Side-chain preferences of a minibinder against a barstar family protein

The surface covered by the binder comprises a helical face of the target, the exposed edge of a neighbouring β-strand, and the loops at either end of that strand. The target is a barstar family protein from Pseudomonadota, and the 63-residue minibinder pairs its own second strand with that edge.

Target sequence: MEELIKALYYLLWFPGYFGFNWDALYDCLRDLSWIPCQKIVLVHESLPRLPIDDLQVYLEILRDSVLDWVDDDRHEIEVVFRTIDRSVVESLLKN

Starting binder sequence: NSNELRIRSYIVESEKGQYLFIQLDYKPSEEKKALKRLEKLIKEKLGDNYKIKEVREYVIELQ

Folding the sequences together gives this model.
């Protein structure tokens, strides 16, 4: 969990007040005001190595973030997984 | 060559604007395949006329 959040903090230039938890990740993914790129594409070459409950939370945050930007043209988030991972991702998000 | 996963970010410029691609969780041994998949995806979204402006990397050590 912590390494993935640290990676995203670093690579997405999250602000210094970032709290390094799932709620903080979601807040930043809904903001993005500091990012000059209009579109952000998250390409997962494998599923993050997280406990299943944390992986579910991560996937829910990504889904909700994508949806939050749908009607907002300032940014767009797209999330990509491998086809082999589709059934696992869909199973975890059905709830 | 250890228990590592890599995450890379690419700032890609095209006629359609600047996109930030973050390629998550691949092993160093799979780098060529990961790059091929990323290039295919960039071409699908931005066409053939693009330029990668910046590449950054984060390394996760597995326990």
């Amino acid at each position: 969990m912590e390494e993935l959040i640290k990676a995203l903090y670093y690579l997405l230039w999250f602000p210094g007040y970032f709290g390094f938890n799932w709620d903080a990740l979601y807040d930043c993914l809904r903001d993005l005001s500091w990012i000059p790129c209009q579109k952000i594409v998250l390409v997962h070459e494998s599923l993050p190595r997280l406990p299943i409950d944390d992986l579910q939370v991560y996937l829910e945050i990504l889904r909700d973030s994508v949806l939050d930007w749908v009607d907002d043209d300032r940014h767009e988030i797209e999330v990509v997984f491998r086809t082999i991972d589709r059934s696992v991702v869909e199973s975890l998000l059905k709830n | 060559n250890s228990n590592e996963l890599r995450i890379r970010s690419y700032i890609v410029e095209s006629e359609k604007g600047q996109y930030l691609f973050i390629q998550l969780d691949y092993k160093p041994s799979e780098e060529k395949k990961a790059l091929k998949r990323l290039e295919k995806l960039i071409k699908e979204k931005l066409g053939d006329n693009y330029k990668i402006k910046e590449v950054r990397e984060y390394v996760i050590e597995l326990q």

All structures and changes in binding described here are computed, and none has been checked by measurement. Each mutant is made from the template, the best design so far, and is compared with it. Mutations always refer to the binder.

Mutant 1. All told, the Y19T/I22V mutant is predicted to bind the target far more weakly. Both positions lie on the second strand. Residue 19 leaves target K39 for P36 and C37, while residue 22 loses target L11, L12 and L42 and its backbone hydrogen bonds to V41 and V43. The binder shifts and the strand pairing frays, which probably explains the loss, although this mutant cannot separate the two mutations.

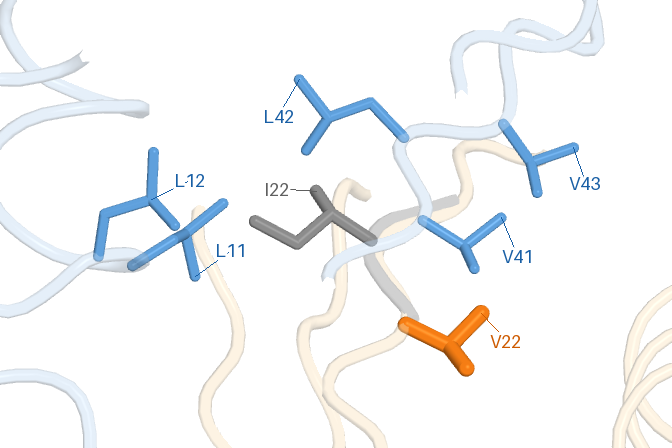
I22V beside target L11, L12, V41, L42 and V43, with the old side chain in gray, the new one in orange and target residues in blue. Each close-up shows one of several predicted models, with close polar atoms joined by dashes; the text counts only contacts that most of the models share.

Mutant 2. In our calculations, Q23D with Y58I is predicted to weaken binding greatly. In the template, Q23 on the second strand hydrogen-bonds to target E45, while Y58 on the third bonds to target E3 and covers K6, A7 and Y10. The mutant cannot be placed reliably on the target. Repulsion between the new aspartate and E45 is plausible, but remains an inference.

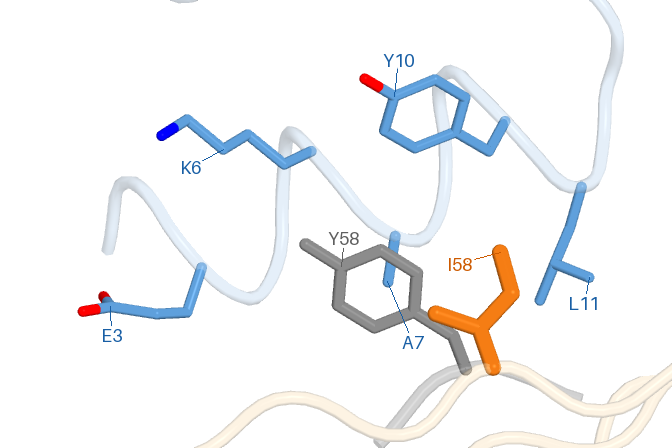
Y58I with target E3, K6, A7, Y10 and L11.

Mutant 3. Following I7A and I22V, predicted affinity increases relative to the template. On the first strand, the alanine only grazes target L11, where the isoleucine rested. V22 this time preserves both its hydrophobic contacts and the strand pairing, and binder S9 gains a hydrogen bond to the backbone of L11. The smaller side chains may let the sheet settle differently, though neither can be credited alone. Both are carried forward.

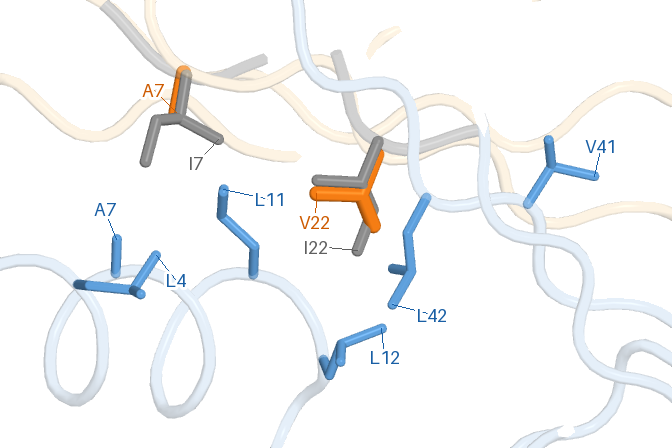
I22V and I7A with target L4, A7, L11, L12, V41 and L42.

Mutant 4. The Y19T mutant is expected to bind much more weakly. The tyrosine lies against target K39 and V41, whereas the threonine contacts C37 and hydrogen-bonds to the backbone of P36. Binder Q18 also loses its backbone pairing with target Q38. The ring may hold this end of the strand in position, and its removal probably accounts for much of the loss in mutant 1.

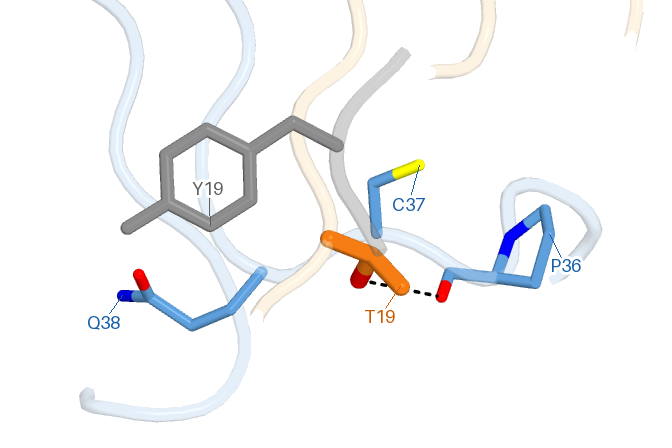
Y19T near target P36, C37 and Q38, with the old binder superimposed on the new pose.

Mutant 5. In the modelling, A7L with S9G leaves binding about the same. The leucine reaches target A7 and L11, while the glycine, further along the first strand, gives up the serine's hydrogen bond and most of its contact with L11. Gain and loss may cancel, and the template is retained.

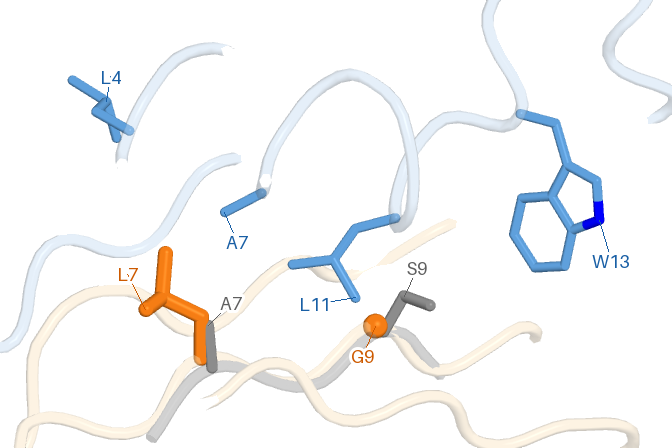
Binder mutations A7L and S9G with target L4, A7, L11 and W13.

Mutant 6. After D25F and Y58F, computed affinity is essentially maintained. F25, in the loop after the second strand, keeps the aspartate's contact with target S46 and adds L4, H44 and P48. F58 still covers the target helix but lacks the hydroxyl that bonds to E3. The wider contact brings no net advantage, and neither mutation is kept.

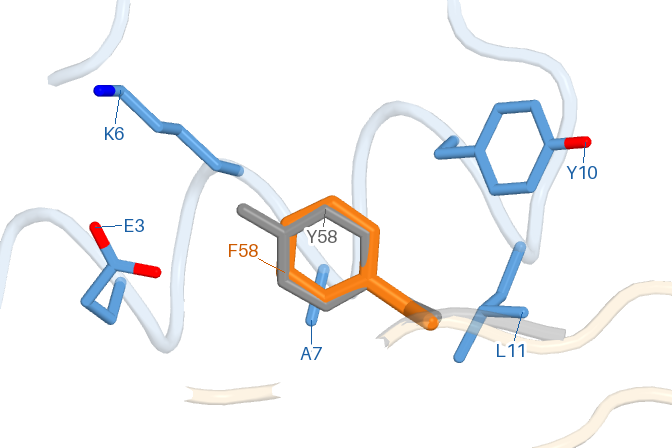
Y58F against target E3, K6, A7, Y10 and L11.

Mutant 7. Overall, the Q23R/R37P mutant is predicted to bind more weakly. Both original residues engage target E45, Q23 through a hydrogen bond and R37, from the binder's helix, through a salt bridge. R23 merely rests against the glutamate, and P37 makes no lasting contact with the target. Losing these polar bonds is a likely cause, and proline may also disturb the helix.

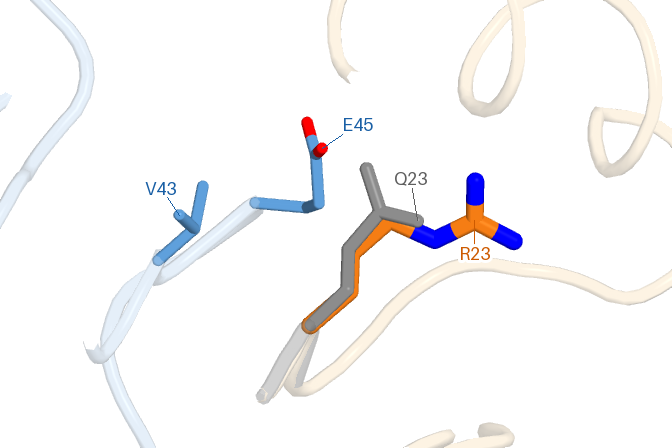
Q23R beside target V43 and E45.

Mutant 8. Our calculations predict that V22Y with L24F weakens binding. Y22 adds target L8 to the valine's contacts, while F24 exchanges L8 for L4 and P48. Backbone pairing survives, so the contacts offer no clear explanation. The space between the target's helix and strand may accommodate the pair of rings poorly.

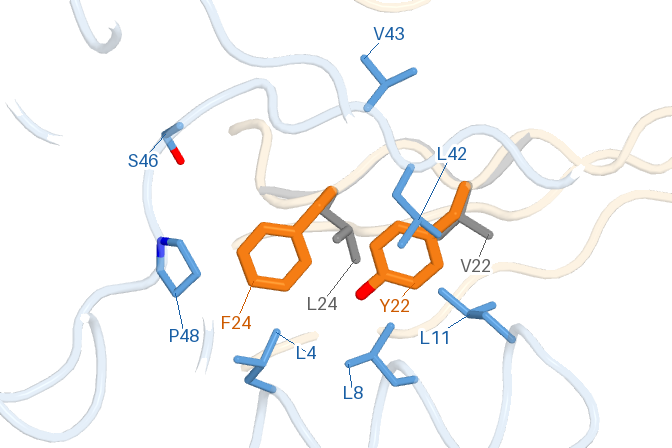
V22Y and L24F among target L4, L8, L11, L42, V43, S46 and P48.

Mutant 9. Following D25N, modelled affinity rises above that of the template. The asparagine retains the backbone hydrogen bond to target S46 and adds a side-chain bond to that residue's backbone. An amide can donate a hydrogen bond where a carboxylate cannot, which may explain the gain. D25N joins the template.

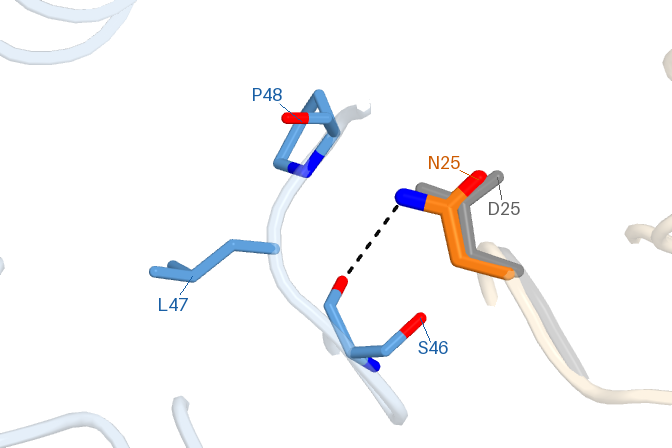
D25N beside target S46, L47 and P48.

Mutant 10. The K45I mutant is expected to bind much as the template does. On the binder's helix, the lysine touches target V41 and forms a salt bridge with E78, but also sits near the positive K39. The isoleucine only skims V41 and E78. Removing an attraction and a repulsion together may balance out, and the lysine stays.

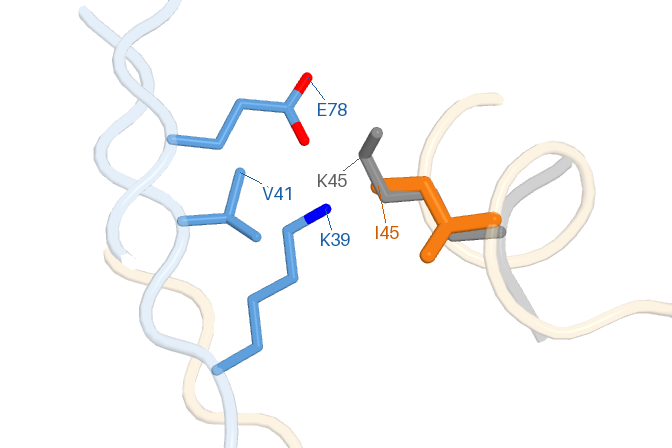
K45I with target K39, V41 and E78.

Mutant 11. In our calculations, V55K with Y58I is predicted to strengthen binding. On the third strand, residue 55 has no persistent target contact before or after. I58 keeps target A7, Y10 and L11 while relinquishing E3 and K6. Elsewhere, binder S2 gains a backbone hydrogen bond to target R49, and binder L5 meets target E3 and L4. The mutations' contributions cannot be separated, and both enter the template. That Y58I is tolerated here points to Q23D as the liability in mutant 2, although the templates differ.

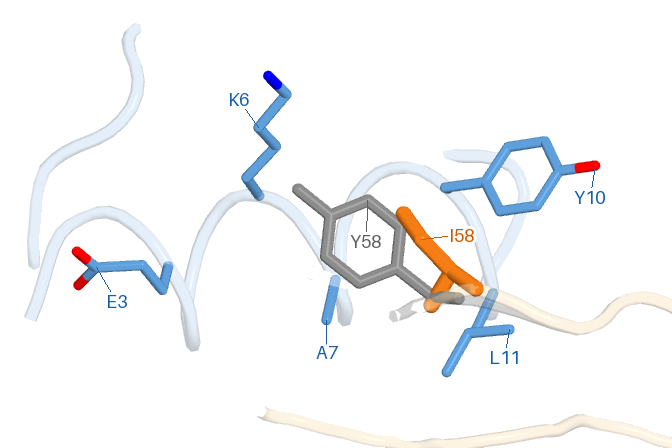
Y58I against target E3, K6, A7, Y10 and L11.

Mutant 12. With Y19F, predicted affinity stays near that of the template. The phenylalanine still lies against target K39 and also reaches Q38. Read alongside Y19T, this suggests that the ring matters more than its hydroxyl. The template keeps its tyrosine.

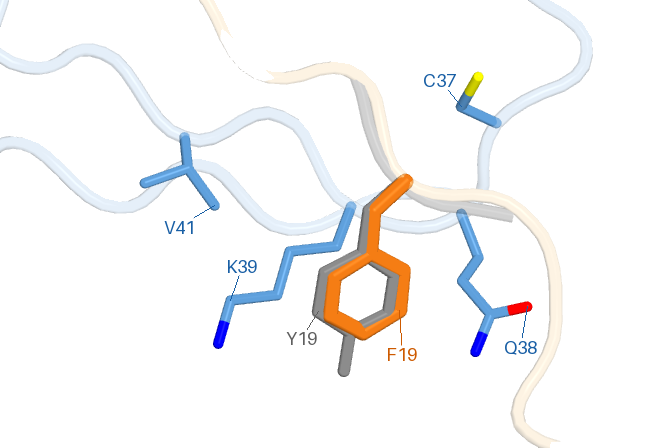
Y19F with target C37, Q38, K39 and V41.

Mutant 13. All told, the F21M/R56F mutant is computed to bind about as strongly as the template. On the second strand, M21 takes over the ring's contact with target V41. On the third, F56 retains target W13 but loses the arginine's packing and hydrogen bond with Y10. New contacts, including a hydrogen bond from binder Y19 to target K39, may compensate. Neither mutation is adopted.

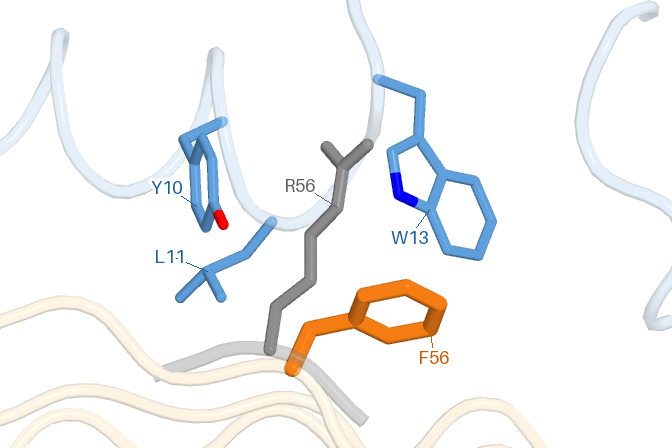
R56F beside target Y10, L11 and W13.

Mutant 14. In the modelling, I11T with Q18E weakens binding. I11, on the first strand, nestles against target W13 and C37, whereas the threonine scarcely reaches C37. E18 preserves the glutamine's contact with C37 and its pairing with Q38. Lost hydrophobic packing at position 11 is the more visible explanation, but the new charge may also contribute.

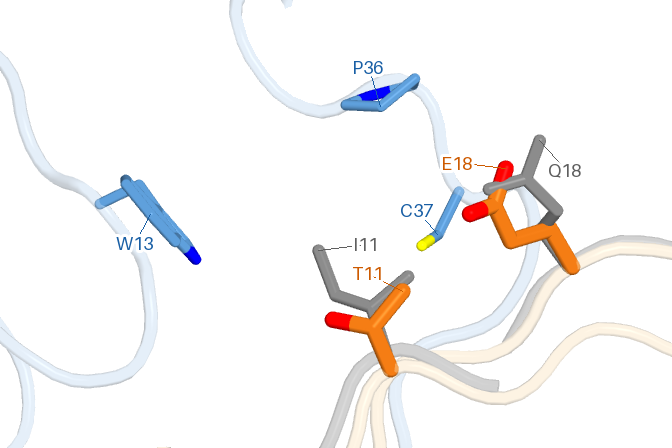
Q18E and I11T near target W13, P36 and C37.

Mutant 15. Following L20F, predicted affinity decreases. The leucine projects from the second strand among target L12, I35, C37 and I40, and the phenylalanine additionally touches L11 and W13. Binder S2 and L5, however, lose contacts. These also vanish without penalty in mutant 12, so they are a doubtful explanation, and the ring may simply crowd the pocket.

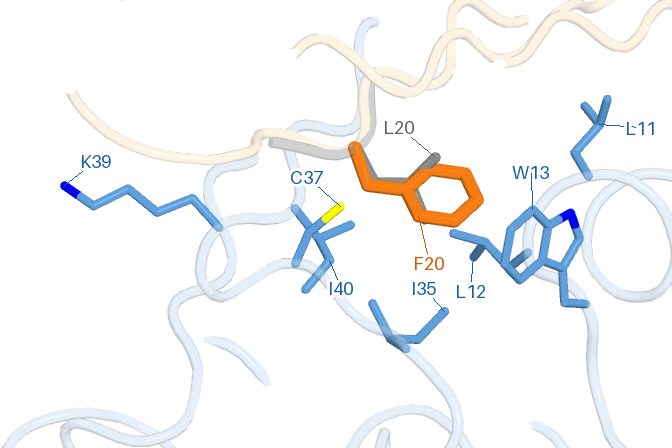
L20F among target L11, L12, W13, I35, C37, K39 and I40.

Mutant 16. The I60R mutant is expected to bind more weakly. The isoleucine, on the third strand, spans target E3, K6 and A7, while the arginine touches only E3 and forms no salt bridge with it. Compact nonpolar packing appears to suit this part of the helix better than a long, charged side chain.

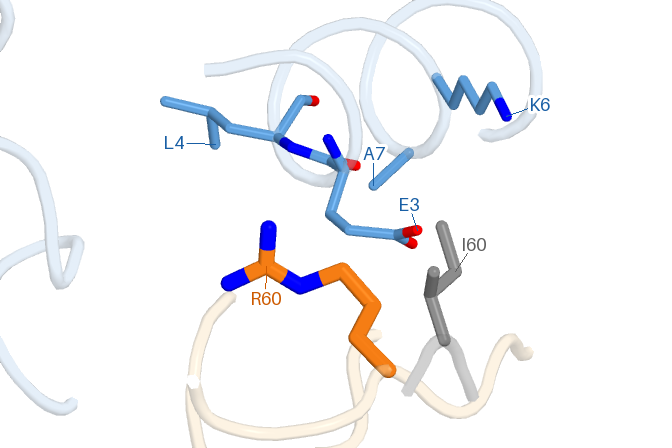
I60R with target E3, L4, K6 and A7.

Mutant 17. Our calculations predict that A7S with Y19W weakens binding severely. In the template, binder A7 only brushes target L11, and Y19 rests on target K39. No dependable arrangement of the mutant complex emerges, so its contacts are unknown. Given the sensitivity of position 19, the larger indole is a reasonable suspect, but the serine cannot be excluded.

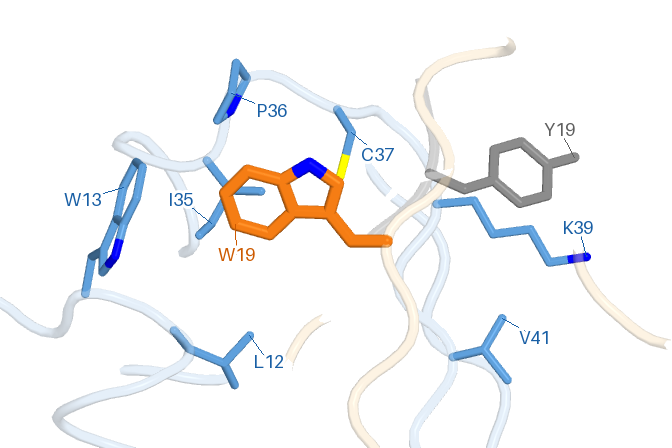
Y19W with target L12, W13, I35, P36, C37, K39 and V41.

The best design overall is mutant 11, which carries I7A, I22V, D25N, V55K and Y58I. It is predicted to bind far more strongly than the starting design, and its interface is modelled with confidence.

Final binder sequence: NSNELRARSYIVESEKGQYLFVQLNYKPSEEKKALKRLEKLIKEKLGDNYKIKEKREIVIELQ

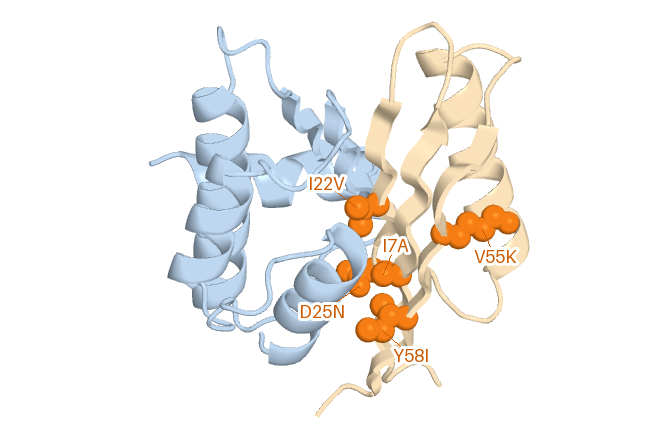
The final complex, with the target in pale blue, the binder in pale orange and the side chains that differ from the start as orange spheres.

Against this target, the predictions favor a binder whose residues 18 to 24 pair with the target backbone from Q38 to E45. Along that strand they favor tyrosine or phenylalanine at 19 and moderately sized aliphatic side chains at 20, 22 and 24. Isoleucines at binder positions 58 and 60 cover the target helix, and another at 11 meets target W13 and C37. The preferred polar partners are binder Q23 and R37 for target E45, and binder N25 for target S46. Binder position 45 tolerates isoleucine, and 21 and 56 accept nonpolar replacements together.

The predictions disfavor threonine at binder position 19, phenylalanine at 20 and arginine at 60. On the less direct evidence of paired mutations, they also argue against tryptophan at 19, rings at both 22 and 24, threonine at 11 with glutamate at 18, a charge at 23 and proline at 37. Preserving the strand pairing and matching side-chain size to the available space appear to matter more than reaching additional target residues.